Sequence changes in a nanobody against a Bacillota esterase

The target was an esterase from Bacillota, possibly a single domain of it: MSEIIWNFYSYSLGRETTLRIYPPDSIEESTPLDCLNDYEIIIALHGLGGSSRQISSYTNIEYLASKFKCRVILPEANRSFFLNAKENFKDYIIDEIPKKLTTYFNIKNPDVKKWNIIGISMGGFGALNLANQSNIFSKSCGISSALDYDLLKNGTYEENFILEKEKYIEWPWDINNKPLNWKINKNVEFCLLCGNQDPFLKSNKEFLDVLKNSETNYKYFFEKGDHSWIYWNKAIIRAFKFIRELDIENINID

The starting nanobody, numbered sequentially rather than by an antibody scheme, was: QVQLVESGGGLVRTGGSLRLSCAASGSTDNIRFMKWYRQAPGLQREWIATIYSSGSTKYASSVEGRFTGSRENEETVYLYLNNLEPEDTAVYYCEVALLYTPDDYWGQGTQVTVSS

This is the structural model for those sequences.
């Protein structure tokens, strides 16, 4: 198993940033370098106040990359909700990162059905929203997706914490950026994963209704769990199974 | 900013064959795929084939084995209609999807009429 830490200047962000990358190396033996262009690619988006390191430290994502033959790409996005606001995080994720990976890693990308996006909490919002902003992704999976704008801004989810941190969050201010108003990209298959005790469950069920009324394919699995890394360790396995067209209800990886 | 022109439709007898063409022009960089749809009178538009930029193809079950899609170049695809039945009578539409925008681009369609 291997990890790549790539530090570079991002023209979309106008500053230096970091990508964390997990190649789909074999658990038992090295993957031949000439096979690196024939696997699924997953952009995995972190939550509010988190980082790529938090995902890699609190989940088995490096092992899952190897097990499921996926190149996992972990960008840093602060509290941006992956929007074009103070910094152009949308353009960074859906335009710059794919172009940089294609160019610098010699990824032959004429068949973009191998690109996918997943995310947790704020990253779930990002994964679902950005999949509607381009045709680069084949599958999008939101885990405990932060889809309730009012709950994030005014809610009891950590009321004092949110009020003190409001100035550091790039709120999704655009009325058209509300999930109920999104035009669903019919070319993307969506998956919704959420714990039944998660404060965002209601908004995820509402977004499920948006998907049901669209022309796209979708899957979902709502189960016992809350807004925690204990649940997300299980849900990330289901996300990888969704990407690989496996049964998302079966979390056995062996 | 992308224009699509379908052609090759016409009148054909049951069991006959046609070749449809779809040509994209304008800002055609970064095509992800081109799709074929059809719409019979009074019915909803039905997806029938997808031709990816790689040249790989997918078909609806209703036409698999009879219809074949191919890519001539980055902007032009064909749909070969074989063993045509009266139920295949429809306007056939082409759609193109570009990588970096979710916008839909459609042609005006070409009429296929299958007589018994």
């Amino acid at each position: 198993m291997s990890e790549i830490i790539w530090n570079f200047y991002s023209y979309s962000l106008g500053r230096e940033t970091t990508l964390r990358i997990y190649p789909p190396d074999s658990i038992e033996e090295s993957t031949p370098l000439d096979c690196l262009n024939d696997y699924e690619i997953i952009i995995a988006l972190h939550g509010l106040g988190g980082s790529s390191r938090q995902i890699s430290s609190y989940t088995n994502i490096e092992y899952l990359a190897s097990k499921f033959k996926c190149r996992v790409i972990l960008p840093e996005a602060n509290r941006s909700f992956f929007l074009n606001a103070k910094e152009n995080f949308k353009d960074y994720i859906i335009d710059e990162i794919p172009k940089k990976l294609t160019t610098y890693f010699n990824i032959k990308n004429p068949d973009v059905k191998k690109w996918n996006i997943i995310g947790i909490s704020m990253g779930g919002f990002g994964a679902l929203n950005l999949a509607n902003q381009s045709n680069i992704f084949s599958k999008s999976c939101g885990i405990s997706s932060a889809l309730d704008y009012d709950l994030l801004k005014n809610g009891t989810y950590e009321e004092n914490f949110i009020l003190e941190k409001e100035k550091y969050i790039e709120w999704p201010w655009d009325i058209n950026n509300k999930p109920l108003n999104w035009k669903i990209n019919k070319n993307v298959e969506f998956c919704l994963l959420c714990g039944n005790q998660d404060p965002f469950l209601k908004s995820n069920k509402e977004f499920l209704d948006v998907l049901k009324n669209s022309e796209t394919n979708y899957k979902y699995f709502f189960e016992k769990g809350d807004h925690s890394w204990i649940y997300w360790n299980k849900a990330i396995i289901r996300a990888f199974k969704f990407i690989r067209e496996l049964d998302i209800e079966n979390i056995n990886i062996d | 900013q992308v224009q699509l022109v379908e052609s090759g439709g016409g009148l054909v007898r049951t069991g006959g064959s046609l070749r449809l063409s779809c040509a994209a022009s304008g800002s055609t960089d970064n095509i992800r795929f081109m799709k074929w749809y059809r719409q019979a009178p009074g019915l909803q538009r039905e997806w029938i084939a997808t031709i990816y930029s790689s040249g790989s193809t997918k078909y609806a079950s209703s036409v698999e084995g009879r219809f074949t899609g191919s890519r001539e170049n980055e902007e032009t695809v064909y749909l070969y209609l074989n063993n045509l039945e009266p139920e295949d009578t429809a306007v056939y539409y082409c759609e193109v999807a570009l990588l970096y925008t979710p916008d839909d681009y459609w042609g005006q369609g070409t009429q296929v009429t299958v007589s018994s």

All structures and outcomes here were inferred from computer predictions, and none was measured.

The first mutant was S54F+S56D+D104M. In the binder's CDR2, S54 rested against target D111 and S56 had no steady partner, while D104 in CDR3 formed a salt bridge with target K186. In silico, affinity declined relative to the starting design. The mutant could not be placed reliably on the target. Losing the charge pair or crowding target D111 with a ring may have contributed.

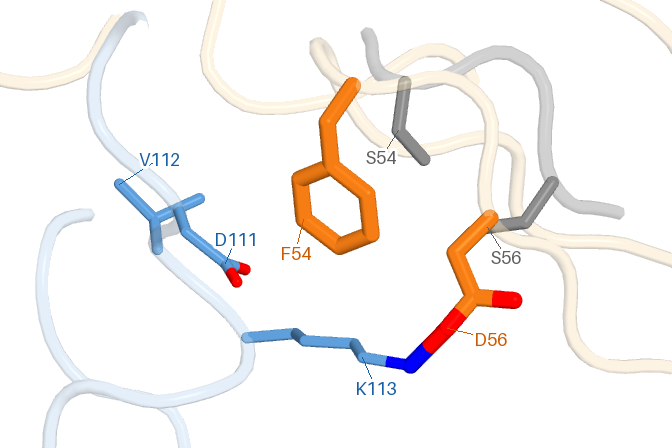
S54F and S56D with target D111, V112 and K113, showing old side chains in gray, new ones in orange and target residues in blue. Only one of the repeated predictions is pictured each time, with dashes for its possible hydrogen bonds; some don't hold up in repeat predictions, and the text doesn't count them.

K58E reversed the charge of a CDR2 residue that had no steady target contact. With this change, the nanobody was predicted to bind better than the starting design. E58 just reached target K113, so the gain probably came from replacing repulsion with attraction near a lysine. This mutant became the current lead.

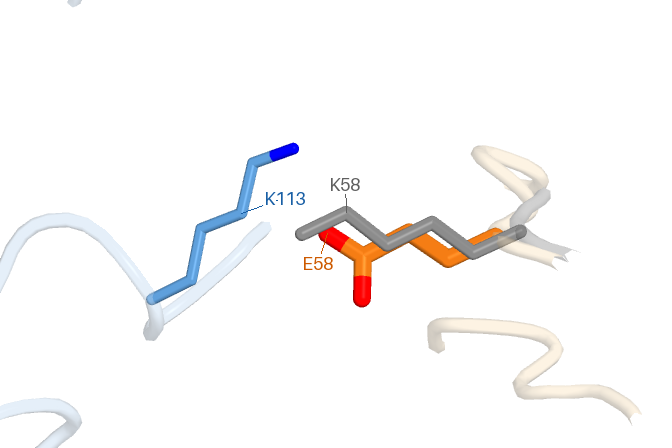
K58E with target K113.

Next came Y52Q+Y100R+T101V. Y52 in CDR2 lay against target D111 and K113. In CDR3, Y100 lay against target D95, K99 and I136, and the T101 backbone hydrogen-bonded to target N135. The mutant was a far weaker predicted binder than the current lead. Its position on the target was uncertain. Removing both aromatic rings plausibly cost packing, although the changes could not be separated.

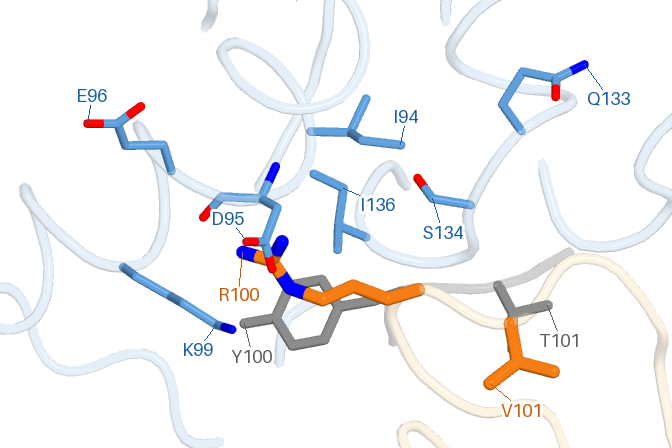
Y100R and T101V, overlaid on the earlier pose, with target I94, D95, E96, K99, Q133, S134 and I136.

R32I+Y52F+L98V altered all three loops. R32 in CDR1 touched target V112 and N135, and hydrogen-bonded to target S138 and the N135 backbone. Y52 met target D111 and K113, and the L98 backbone in CDR3 bonded to target N135. Computed affinity fell far below that of the current lead. No dependable complex emerged, leaving the loss of the arginine's hydrogen bonds or the tyrosine's hydroxyl as possible causes.

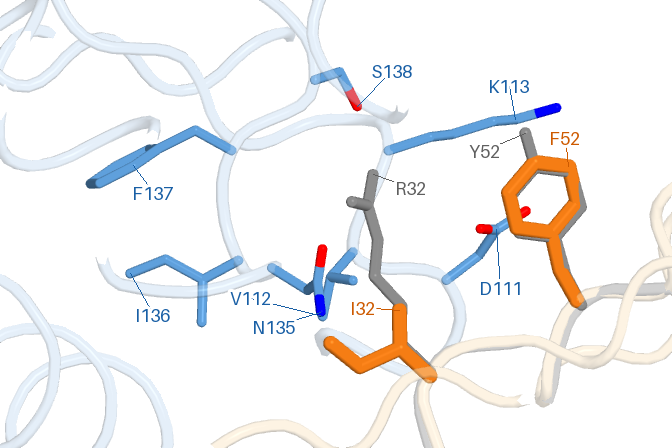
R32I and Y52F, overlaid on the earlier pose, with target D111 to K113 and N135 to S138.

L98F alone changed a residue that met target N135 through its backbone. With this change, the nanobody was expected to bind about equally well, and the current lead was kept. F98 retained the hydrogen bond, though binder Y52 lost its packing against target D111. A contact made by the main chain probably left some freedom in the side chain.

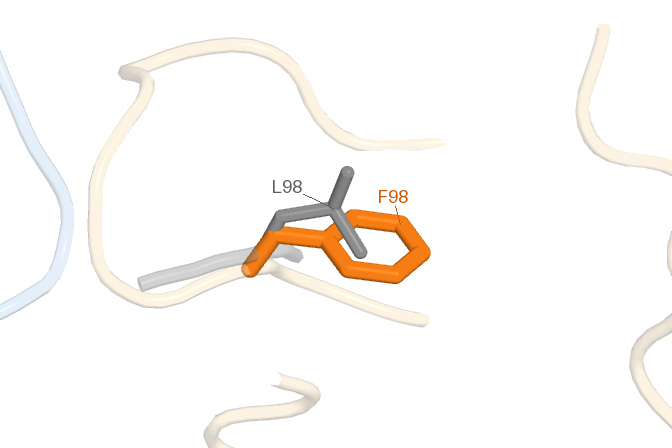
L98F, with no target residue close enough to be drawn.

In R32K+K35F+P102A, the original R32 engaged target V112, N135 and S138. K35 in CDR1 hydrogen-bonded to target N187 near the like charge of target K186, and P102 in CDR3 sat against target Q133 and S134. The mutant was modelled as a weaker binder than the current lead. Its contacts were unresolved, but lost hydrogen bonds and a looser CDR3 may have outweighed any relief of repulsion.

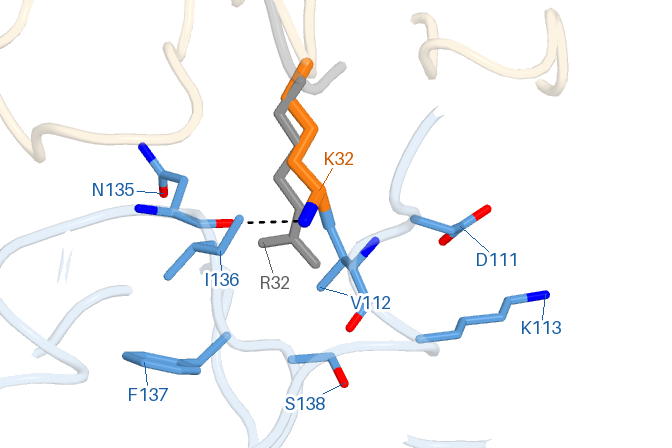
R32K with target D111 to K113 and N135 to S138.

Y100Q replaced the CDR3 ring that lay against target D95, K99 and I136. Predicted affinity declined relative to the current lead. No trustworthy placement was found, but this single change showed that the tyrosine mattered. Glutamine can hydrogen-bond too, so the broad aromatic surface was probably what was missed.

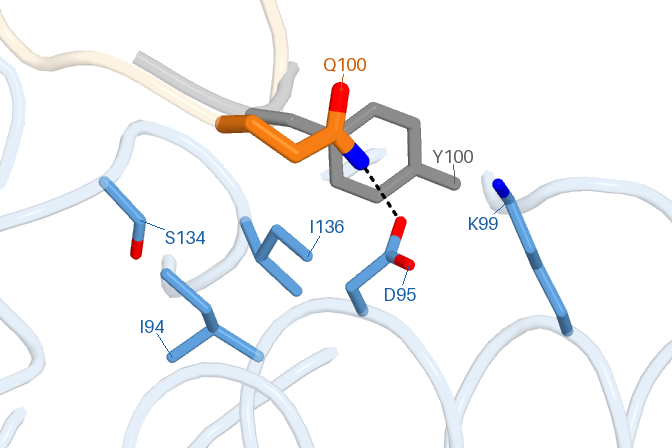
Y100Q with target I94, D95, K99, S134 and I136.

F33P+Y100W+T101K followed. F33 in CDR1 rested on target N187, Y100 covered the patch around target D95, and the T101 backbone bonded to target N135. With these changes, the nanobody was predicted to bind far worse than the current lead. The binding geometry was unclear. Proline may have distorted CDR1, tryptophan may have fitted poorly, or lysine may have been repelled by this lysine-rich site.

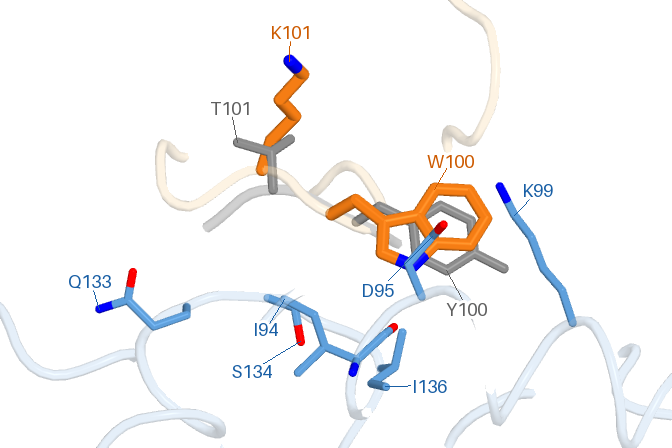
Y100W and T101K, overlaid on the earlier pose, with target I94, D95, K99, Q133, S134 and I136.

In S53N+E58K+L98V, the original S53 in CDR2 hydrogen-bonded to the backbone of target P110, E58 grazed target K113, and the L98 backbone bonded to target N135. This was a weaker computed binder than the current lead. It had no well-defined position, but the decline agreed with the earlier preference for glutamate over lysine at position 58. The other changes may also have contributed.

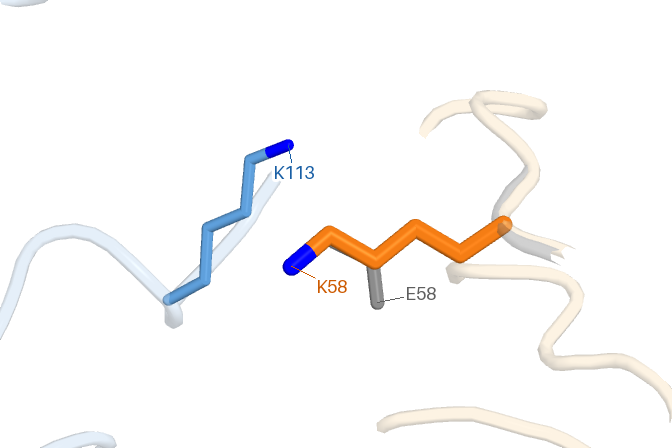
E58K, overlaid on the earlier pose, with target K113.

S56T+L99P+P102V came next. S56 brushed target D111, and P102 met target Q133 and S134. L99 in CDR3 nestled against target V112 and I136 and shared a backbone-to-backbone hydrogen bond with target N135. Modelled affinity dropped far below that of the current lead. No reliable contacts could be read. Proline lacks an amide hydrogen and restricts the main chain, so adding one and removing another could have reshaped CDR3.

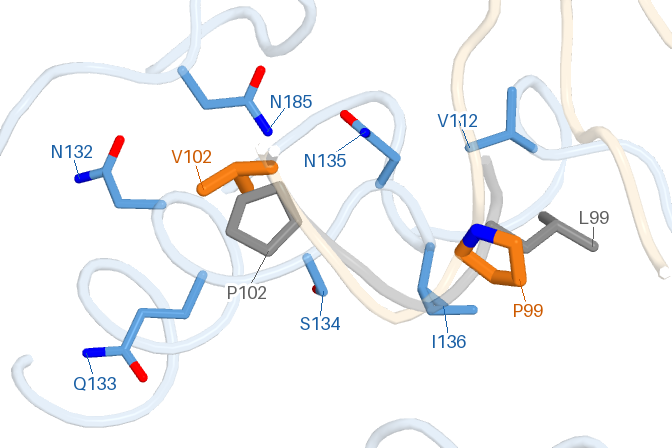
P102V and L99P with target V112, N132 to I136 and N185.

F33Y+Y100S+P102A changed the residues lying on target N187, on target D95, K99 and I136, and on target Q133 and S134, respectively. With these changes, binding was expected to be far worse than for the current lead. The complex was poorly defined. Shrinking Y100 was a likely contributor, given the Y100Q result, but the other changes were not tested alone.

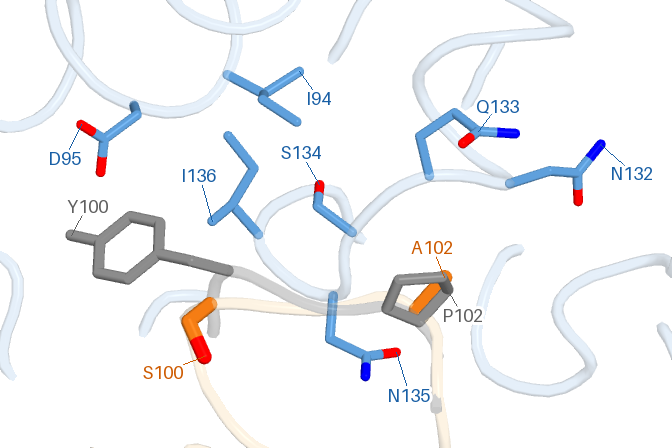
Y100S and P102A, overlaid on the earlier pose, with target I94, D95 and N132 to I136.

In R32S+L98I+L99F, the original R32 contacted target V112, N135 and S138. L98 and L99 both bonded to target N135 through their backbones, and L99 also touched target V112 and I136. The mutant was a far weaker predicted binder than the current lead. It could not be positioned with confidence. Since all three residues bordered target N135, the fit around that loop may have been disturbed.

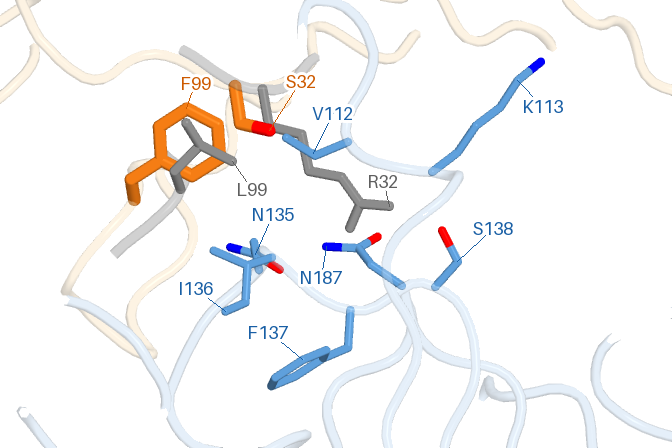
L99F and R32S, overlaid on the earlier pose, with target V112, K113, N135 to S138 and N187.

The next mutant was S56R+L98F+D104E. In the current lead, S56 only grazed target D111, the L98 backbone bonded to target N135, and D104 made slight contact with target K186. In silico, affinity improved, and the mutant became the current lead. R56 formed a salt bridge with target D111, despite the nearby positive charge of target K113. F98 kept the backbone bond, and E104 brushed target K183 and K186. Elsewhere, binder R45 gained a salt bridge with target E215, while binder A97 eased away from target N135. Because L98F alone had been neutral, the new charge pairs were the likelier explanation.

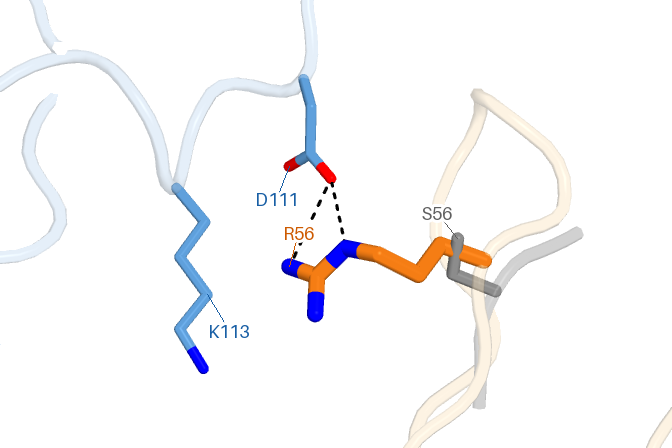
S56R with target D111 and K113.

R32A+E58D+A97V followed. R32 still held target V112, N135 and S138, E58 now formed a salt bridge with target K113, and A97 in CDR3 lightly touched target N135 and N187. With these changes, the nanobody was predicted to bind better, and it became the current lead. V97 packed against target N135, while A32 and D58 only skimmed target V112 and K113, respectively. Binder S54 gained a hydrogen bond to target D111, and E104 a salt bridge with target K186. The R45 bridge and a backbone bond from L99 to target I136 were lost. The arginine at position 32 was thus dispensable here despite its contacts, perhaps because the loops could settle differently without it.

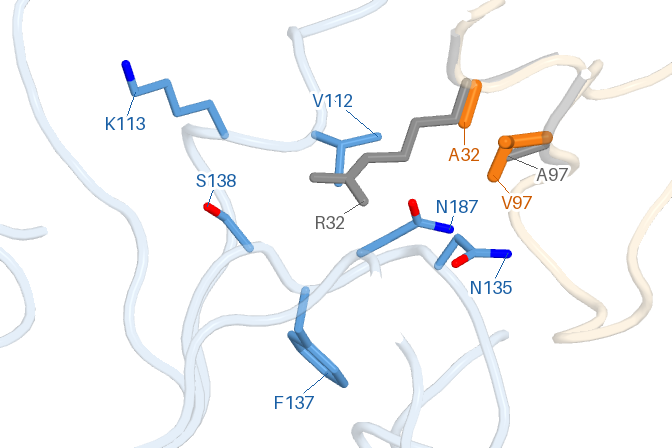
R32A and A97V with target V112, K113, N135, F137, S138 and N187.

In D58E+V97G+L99Y, the outgoing D58 skimmed target K113, V97 pressed on target N135, and L99 touched target I136 while pairing its backbone with target N135. The mutant was a stronger modelled binder and replaced the current lead. E58 formed a salt bridge with target K114. Y99 kept the leucine's contacts and added packing and a hydrogen bond to target D111. G97 hardly reached target N135, which binder F33 now lay against. Binder S53 gained a bond to target D111, S54 switched to that residue's backbone, and R56 no longer sat close to target K113. The richer network around target D111 plausibly helped, though no change was isolated.

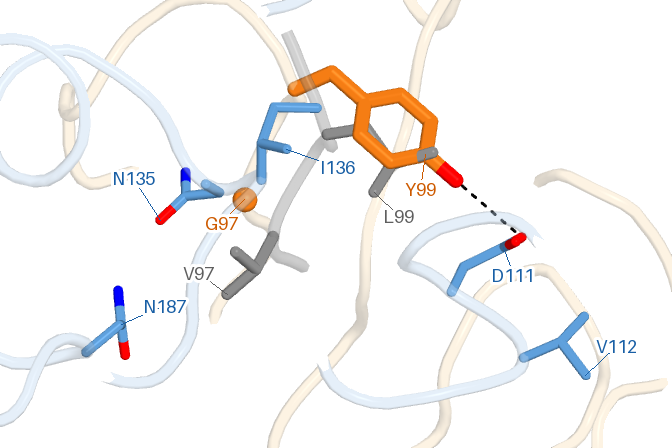
L99Y and V97G with target D111, V112, N135, I136 and N187.

R56W+Y99L+Y100H came next. R56 by now only brushed target P110, D111, V112 and K114. Y99 engaged target D111, N135 and I136, while Y100 lay against target I94 and D95 and hydrogen-bonded to the latter. Computed affinity fell far below that of the current lead. No convincing arrangement was found. Replacing both tyrosines probably cost packing as well as their bonds to the target's aspartates.

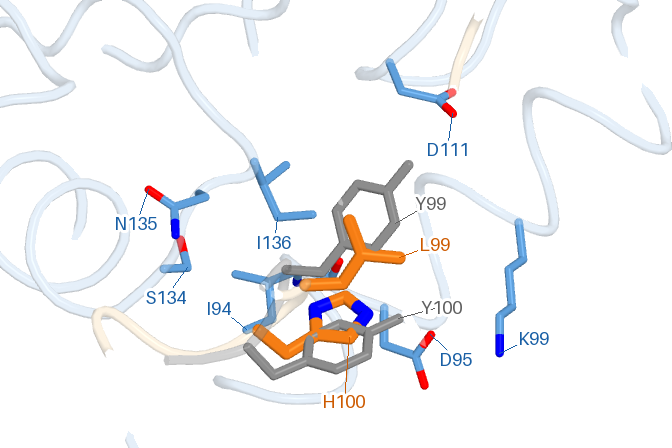
Y100H and Y99L, overlaid on the earlier pose, with target I94, D95, K99, D111 and S134 to I136.

Y52F removed only the hydroxyl from a CDR2 ring that rested on target D111. With this change, the nanobody was expected to bind worse than the current lead. F52 lay against target V112 instead, and binder S53 and S54 lost their hydrogen bonds to target D111. New salt bridges from R56 to target D111 and from E58 to target K113 apparently did not compensate. The hydroxyl may have helped align CDR2 for the serines' bonds.

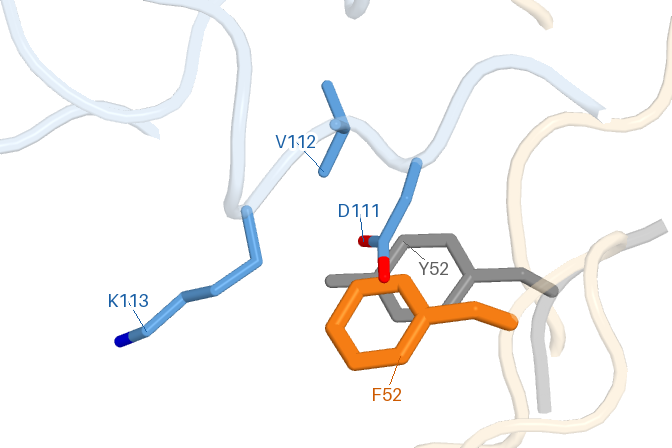
Y52F with target D111, V112 and K113.

The best design overall was the one produced by D58E+V97G+L99Y. It differed from the start by R32A+S56R+K58E+A97G+L98F+L99Y+D104E and was predicted to bind far better, with a confidently modelled interface.

Its sequence was: QVQLVESGGGLVRTGGSLRLSCAASGSTDNIAFMKWYRQAPGLQREWIATIYSSGRTEYASSVEGRFTGSRENEETVYLYLNNLEPEDTAVYYCEVGFYYTPDEYWGQGTQVTVSS

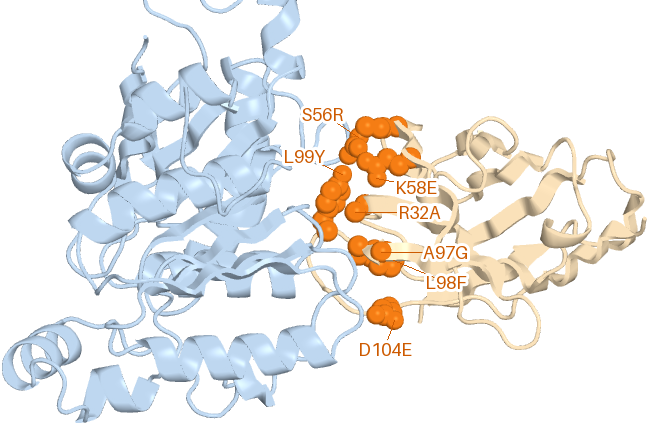
The whole final complex, with the target in pale blue, the binder in pale orange and side chains that differ from the start as orange spheres.

Taken together, the predictions favored a CDR3 that held target N135 through the backbones of binder residues 98, 99 and 101. Position 98 accepted leucine or phenylalanine. Tyrosines at 99 and 100 combined ring packing with hydrogen bonds to target D111 and D95, and P102 rested on target Q133 and N185. In CDR2, the favored arrangement gathered Y52 and the small, polar S53 and S54 around target D111. In CDR1, aromatic F33 covered target N135 and N187, and K35 bonded to the latter.

The predictions also favored acidic side chains facing the target's lysines: binder position 58 near target K113 or K114, and E95 and E104 at target K186, which framework Y37 and W106 flanked. Small residues suited binder positions 32 and 97, and arginine suited 56, though only combinations supported this. The clearest things to avoid were lysine at 58, glutamine in place of Y100 and loss of the Y52 hydroxyl. Proline at 33 or 99, other replacements of Y100, and changes to T101 or P102 appeared only in disfavored combinations, so their individual costs remained uncertain.